Student: The target is a DUF4430 domain-containing protein from Gracilibacillus.

Target sequence: MDWLKRLSVITVLLLGLAACGNPDTTNQSENSDSANEAVEEVTISLTITDQTTDTVIGDEEYTVEEGTDLLTVIEENYDQVEVTDDGFLTSIEGHQQDVDNNIYWLYQVNGEDGTVGMAEYEAREQDKISINLQSLE

Starting nanobody, numbered sequentially: DVQLVESGGGLVQPGGSLRLSCAASESGVRIFNVAWYRQGPGEQRELVAVILGENNINYADSVKGRFTISRDNAKNMVYLLMSNLRPEDTAVYYCNRPRTEPWGQGTQVTVSS

Here is the predicted structure of the unmutated complex.
Amino acid sequence: MDWLKRLSVITVLLLGLAACGNPDTTNQSENSDSANEAVEEVTISLTITDQTTDTVIGDEEYTVEEGTDLLTVIEENYDQVEVTDDGFLTSIEGHQQDVDNNIYWLYQVNGEDGTVGMAEYEAREQDKISINLQSLE
Amino acid sequence: DVQLVESGGGLVQPGGSLRLSCAASESGVRIFNVAWYRQGPGEQRELVAVILGENNINYADSVKGRFTISRDNAKNMVYLLMSNLRPEDTAVYYCNRPRTEPWGQGTQVTVSS
Repeated sequence: MDWLKRLSVITVLLLGLAACGNPDTTNQSENSDSANEAVEEVTISLTITDQTTDTVIGDEEYTVEEGTDLLTVIEENYDQVEVTDDGFLTSIEGHQQDVDNNIYWLYQVNGEDGTVGMAEYEAREQDKISINLQSLE
Repeated sequence: DVQLVESGGGLVQPGGSLRLSCAASESGVRIFNVAWYRQGPGEQRELVAVILGENNINYADSVKGRFTISRDNAKNMVYLLMSNLRPEDTAVYYCNRPRTEPWGQGTQVTVSS
């Protein structure tokens, strides 16, 4: 089970030359550039938890193209993801924030609170990232 | 561990206004997600206002319409403007990254006639 998920993530990232949906074909091959233009990959651990119900939504390792932002990692690996125009995660897999009760999605990297939005945080090798739906009260 | 430091508390009459400030204790640390909490005499600490990132703002019902949270990215500061203050707003006010310990010293706000 887990090896299948890792294999899928690795396969996608090996084609990371198509960063941002670029077709992986012509310019790589025509200019003999493929291996030299391959983007390095990093492996991260991502744990996603709804702390209001004590539910683990995901706890996986992902291999992603170096420079991939955290929001992209979430959107590419989870089906039901809702985000505001400003890049705030509001729902993942049906677990929605509750503004009236001050319950929000927040993240930490290596035990430290994020200092930028998820769309701006670029994954680094061996990052341990936790994303939690939590009460701020 | 970088702390956020509160300032701007004081004694004010009912109906008055006061602006609290929240700054990082060290330069070079961006303030991003900030929550203001308060704890009145004999009361539990309660959330007052939150700003997540640039403009995701929410308020406790007890202060909505009277308090305004804002940020100044050039100065790396977050502010809590408190208007139409009431005696029940008397408390020690804390700013912190949401649900992060340890808490700072806080800043005392006293609303008294």

All outcomes here are predicted from modeled complexes, not measured.

The first candidate is E54P/R99G. Binder Glu54 in CDR2 has no steady contact, while Arg99 in CDR3 lies against target Ser135, Leu136 and Glu137, hydrogen-bonding to the last one's backbone. What happens?

Tutor: Predicted affinity is lower, so the start remains the running best. Pro54 reaches target Phe88, but Gly99 only grazes Gln134. Losing arginine's packing may be the cost, though either substitution could be responsible.

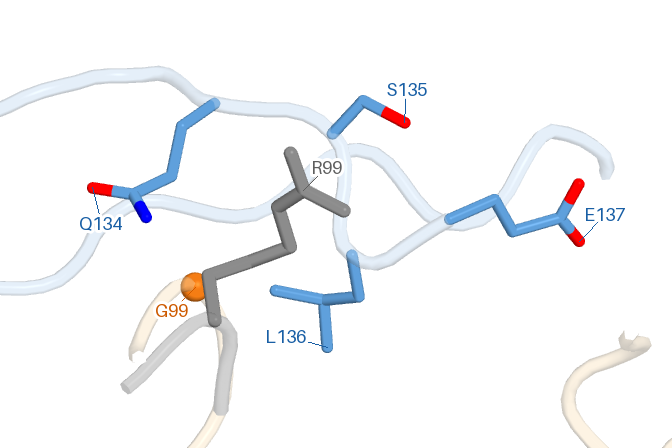
R99G near target Gln134 to Glu137, with the old side chain gray, the new orange and target residues blue. Dashes in these pictures mark polar contacts in a single prediction; the text counts only contacts that most of the models share.

Student: What about N55S/N56I in CDR2? Asn55 brushes target Asp86 and Phe88, and Asn56 rests on Phe88.

Tutor: This scores above the start and becomes the running best. Ser55 meets target Phe88, Ile56 spans Phe88 and Tyr104, and binder Asn58 gains a hydrogen bond to Tyr104. A hydrophobic side chain plausibly suits those two rings.

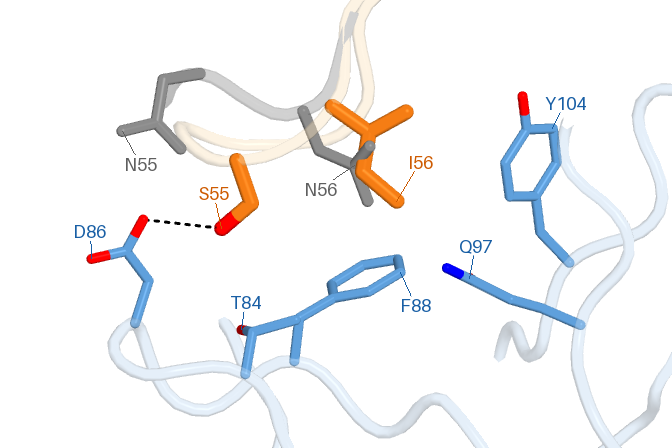
N55S/N56I beside target Asp86, Phe88 and Tyr104.

Student: Next is P98F/R99Q in CDR3. Pro98 sits on target Leu106 and Leu136; Arg99 now just skims Gln134 and Ser135.

Tutor: It is predicted to destabilize the complex greatly. No reliable pose emerges, so contacts cannot explain it. Phenylalanine's bulk or the loss of proline's rigidity might matter.

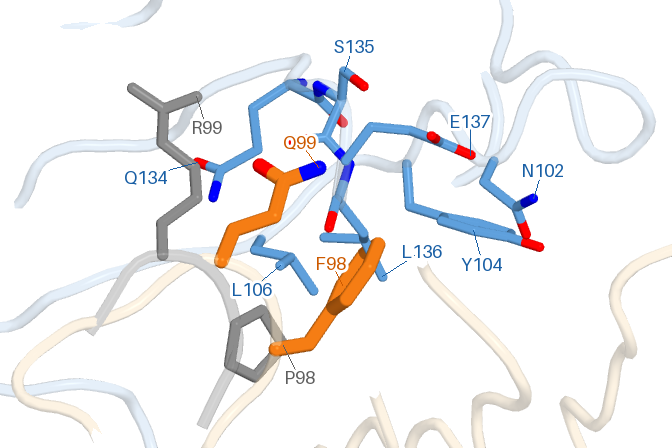
P98F/R99Q laid onto the earlier pose, near target Leu106, Gln134 and Leu136.

Student: And L52F/I56L in CDR2? Both old residues touch target Phe88 and Tyr104, and Leu52 also reaches Leu106.

Tutor: Predicted affinity is much lower. Phe52 adds target Leu136, but Leu56 loses Tyr104, and packing by binder Phe32, Leu47 and Ser55 diminishes. Shape seems to matter here as well as hydrophobicity.

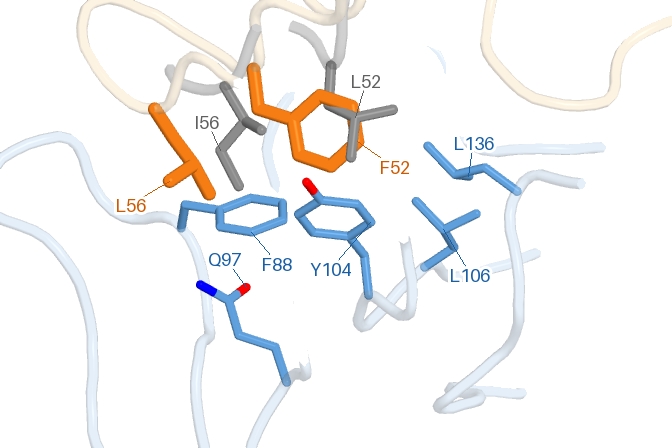
L52F/I56L among target Phe88, Tyr104, Leu106 and Leu136.

Student: In CDR1, Phe32 covers the target loop of Thr115, Val116 and Gly117. How does F32Y fare?

Tutor: It scores about level with the running best and is not kept. Tyr32 retains those contacts and adds target Phe88, while binder Ser55 loses it. The shared ring probably does the work.

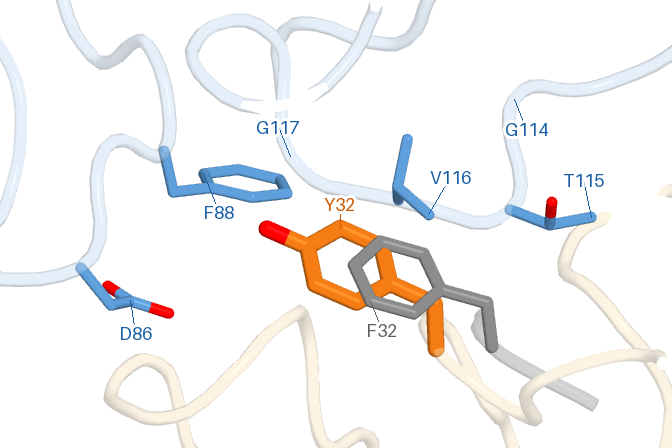
F32Y at target Phe88, Thr115, Val116 and Gly117.

Student: Then S55H/E101G. Ser55 leans on target Phe88, and Glu101 in CDR3 has no lasting contact.

Tutor: The pair is predicted to stabilize the complex, and both carry forward. His55 packs against target Asp86 and Phe88 and hydrogen-bonds to Asp86, as a polar ring can. Gly101 makes no steady contact, but removing a negative charge near an acidic target could also help.

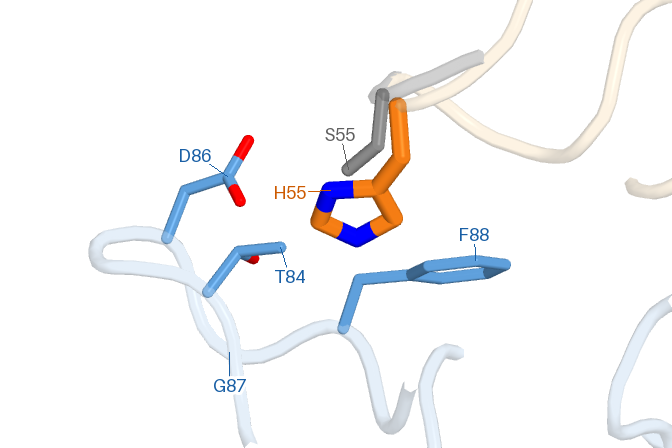
S55H beside target Asp86 and Phe88.

Student: What of F32M/T100V? Phe32 lies across target Thr115 to Gly117, and Thr100 in CDR3 hydrogen-bonds to Asp113.

Tutor: It scores far below the running best. Of that target loop, Met32 keeps only Thr115, and Val100, lacking a hydroxyl, merely brushes Gln108. Both losses may contribute.

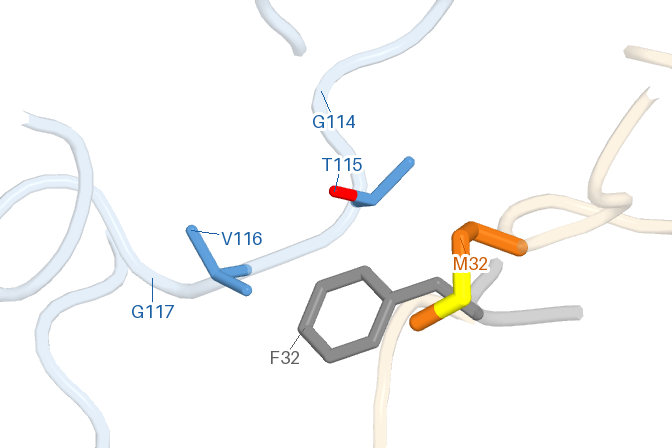
F32M near target Thr115, Val116 and Gly117.

Student: Consider P98L/R99M. Pro98 contacts target Leu136, and Arg99 hardly reaches Gln134.

Tutor: Predicted affinity is lower. Leu98 touches target Leu106 and Leu136, and Met99 also settles on Leu136. Those contacts do not explain the drop; perhaps CDR3 needs proline's constraint.

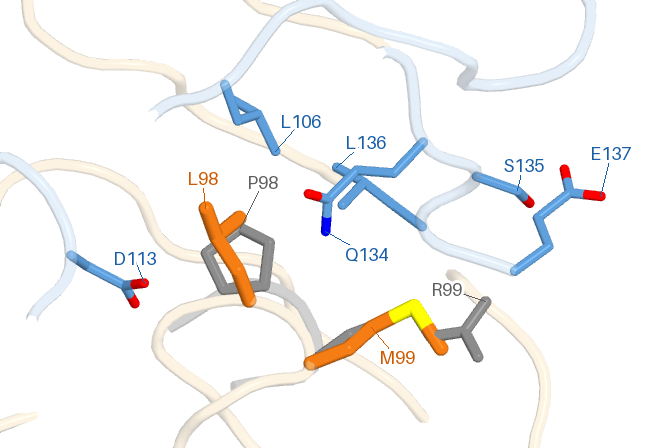
P98L/R99M near target Leu106, Gln134 and Leu136.

Student: How about F32M/N58D? Phe32 rests on its target loop, while Asn58 in CDR2 hydrogen-bonds to target Asn102, Tyr104 and the Val99 backbone.

Tutor: This is predicted to destabilize the complex severely, leaving no trustworthy pose. Aspartate cannot donate hydrogen bonds as asparagine does, which may compound losing the ring at 32.

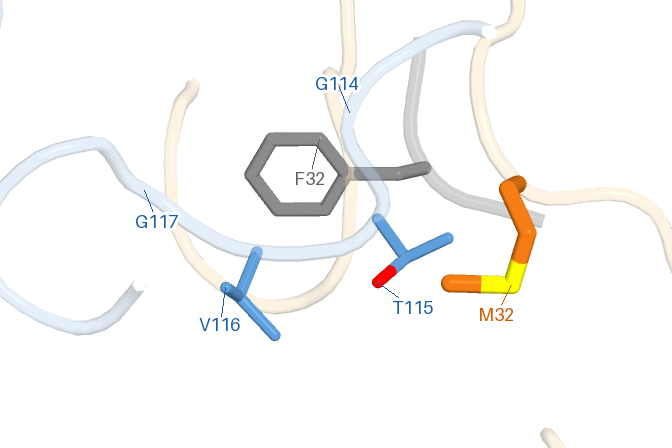
F32M with target Thr115, Val116 and Gly117.

Student: And F32L/R99M, replacing the ring on target Thr115 to Gly117 and the arginine that grazes Gln134?

Tutor: It scores below the running best. Met99 reaches target Leu106, Tyr107 and Gln108, but Leu32 trades Gly117 for Phe88, and binder His55 loses its bond to Asp86. Leucine may cover the loop less well.

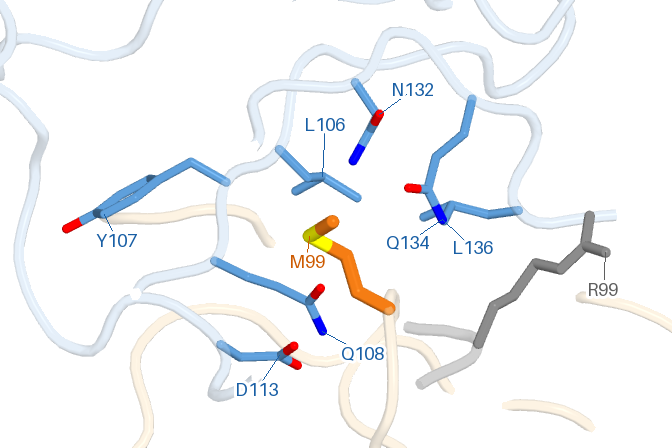
R99M near target Leu106, Tyr107 and Gln108.

Student: What does R99M do alone, given Arg99's faint contact with target Gln134?

Tutor: Predicted affinity is higher, making this the running best. Met99 packs against target Leu106, Tyr107, Gln108, Asp113 and Asn132, and its backbone hydrogen-bonds to Gln108 and Asp113. Binder Arg97 gains a salt bridge to target Glu112, and Thr100 gains bonds to Gln108 and Asp113. A flexible, uncharged side chain apparently lets CDR3 settle against the strands. This also implicates P98L and F32L in the earlier drops.

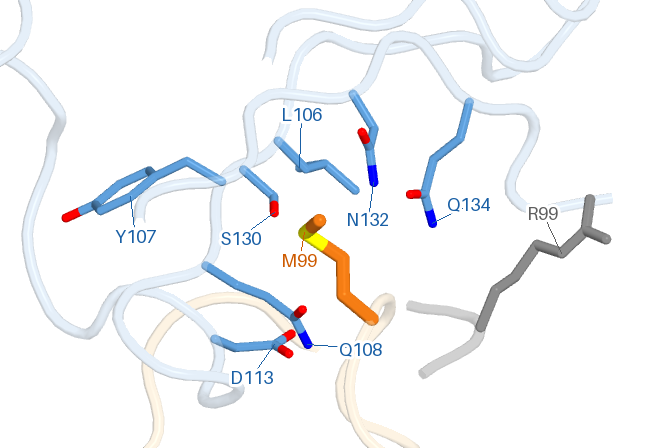
R99M near target Leu106, Gln108, Asp113 and Asn132, with the old binder laid onto the new pose.

Student: Now P98L/T100S. Pro98 lies on target Leu106 and Leu136, with a backbone hydrogen bond to Gln134; Thr100 bonds to Gln108 and Asp113.

Tutor: The candidate scores far below the running best. Leu98 scarcely meets target Leu106, Ser100 scarcely meets Asp113, and binder Arg97 loses its salt bridge. CDR3 seems to loosen, consistent with proline holding its shape, though serine may contribute.

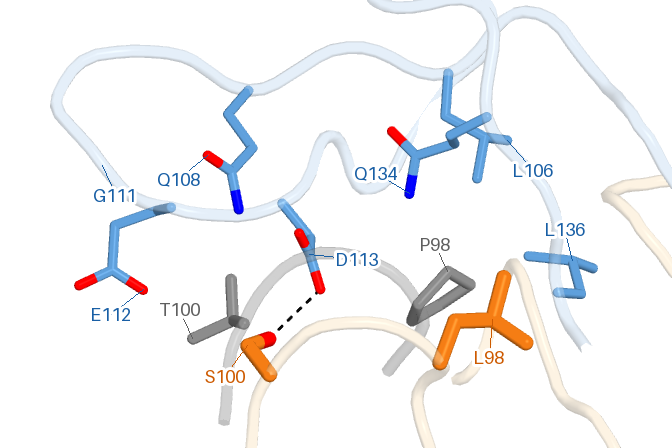
P98L/T100S near target Leu106, Gln108, Asp113 and Leu136.

Student: What about N58R/R97F? Asn58 bonds to target Val99, Asn102 and Tyr104, and Arg97 in CDR3 pairs with Glu112 and touches Asp113.

Tutor: Predicted affinity is much lower. Arg58 keeps target Val99 and forms a salt bridge with Asp100, but abandons Asn102 and Tyr104. Phe97 moves to Thr115 and cannot pair with Glu112. The new contacts apparently fail to replace the old.

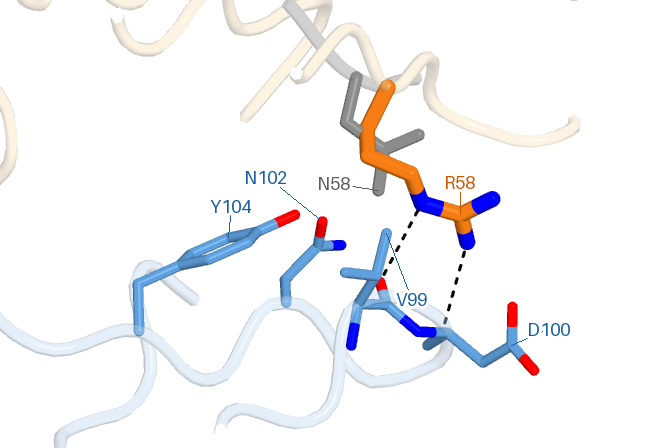
N58R near target Val99, Asp100, Asn102 and Tyr104.

Student: And L52I/T100K? Leu52 sits on target Tyr104 and Leu106, and Thr100 hydrogen-bonds to Gln108 and Asp113.

Tutor: Predicted affinity is essentially unchanged, so the running best stays. Ile52 keeps both contacts and adds target Phe88. Lys100 bonds instead to the backbone of target Leu136 and Glu137, while binder Met99 loses some packing. Gains and losses may cancel.

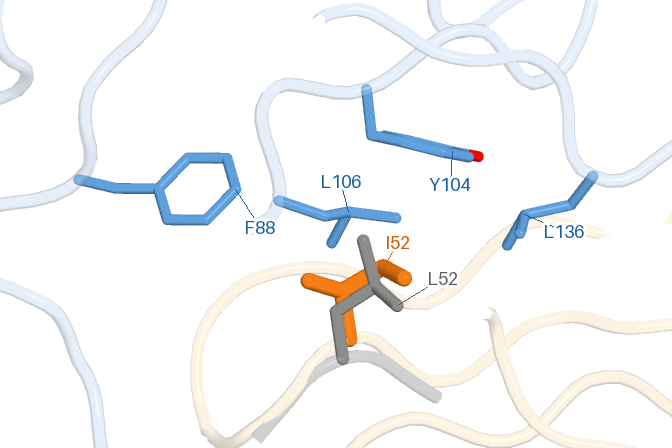
L52I among target Phe88, Tyr104 and Leu106.

Student: How does F32S do, with serine replacing the ring over target Thr115 to Gly117?

Tutor: It is predicted to destabilize the complex. Ser32 makes a backbone hydrogen bond with target Thr115, and binder Arg30 pairs with Glu120, but binder Tyr37 and His55 lose their hydrogen bonds. New polar contacts seem a poor substitute for aromatic packing.

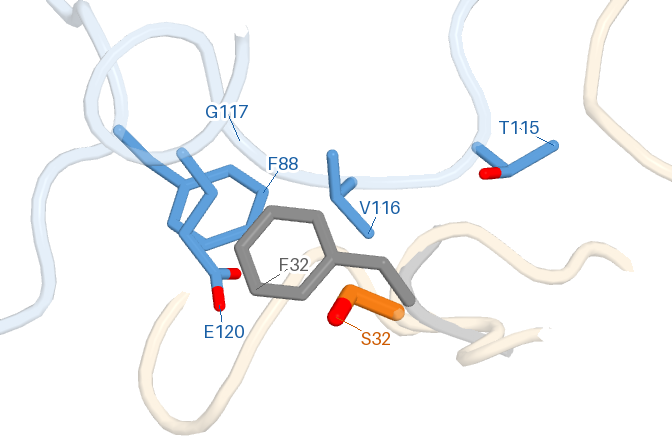
F32S near target Thr115 to Gly117 and Glu120, with the old binder laid onto the new pose.

Student: And N58F, where asparagine bonds to target Val99, Asn102 and Tyr104?

Tutor: It scores far below the running best, with no dependable pose. Phenylalanine is bulkier and its side chain cannot make those bonds, which probably explains the loss.

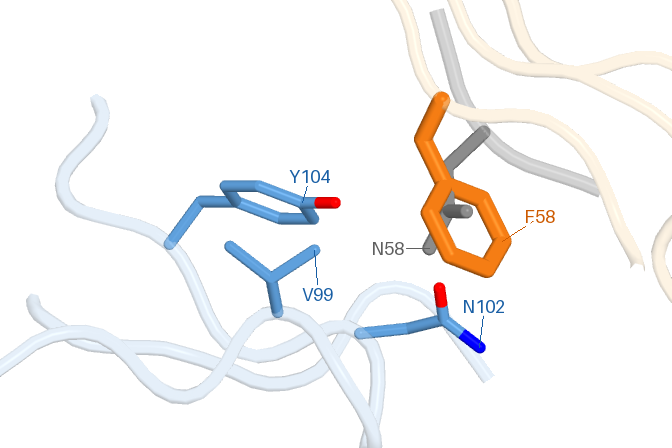
N58F near target Val99, Asn102 and Tyr104.

Student: Which design is best overall?

Tutor: The one carrying N55H/N56I/R99M/E101G. Its predicted affinity is much higher than the start's, and its interface is modeled with confidence.

Final sequence: DVQLVESGGGLVQPGGSLRLSCAASESGVRIFNVAWYRQGPGEQRELVAVILGEHIINYADSVKGRFTISRDNAKNMVYLLMSNLRPEDTAVYYCNRPMTGPWGQGTQVTVSS

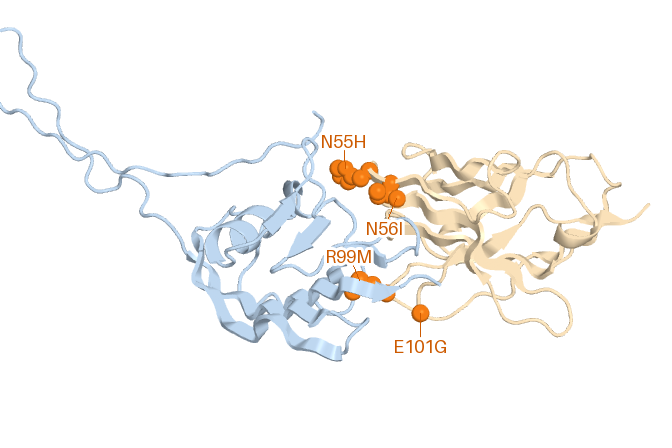
The final complex, with the target pale blue, the binder pale orange and side chains differing from the start as orange spheres.

Student: So what does this target want from a binder?

Tutor: The predictions favor an aromatic ring at binder position 32, over target Thr115 to Gly117. In CDR2, they favor His55 by target Asp86, aliphatic residues such as Leu52 and Ile56 against target Phe88, Tyr104 and Leu106, and the small amide of Asn58 for hydrogen bonds. In CDR3, they favor Arg97 facing target Glu112, a rigid Pro98, Met99 along the strands and a hydrogen-bonding residue at 100, such as threonine. Binder Tyr37, Leu47 and Val50 surround target Leu136, though they are never varied.

The predictions argue against losing the ring at 32, putting charge or bulk at 58, replacing Pro98, or combining Phe52 with Leu56. Much of this rests on paired substitutions, so the clearest evidence is for Met99, Asn58 and the ring at 32.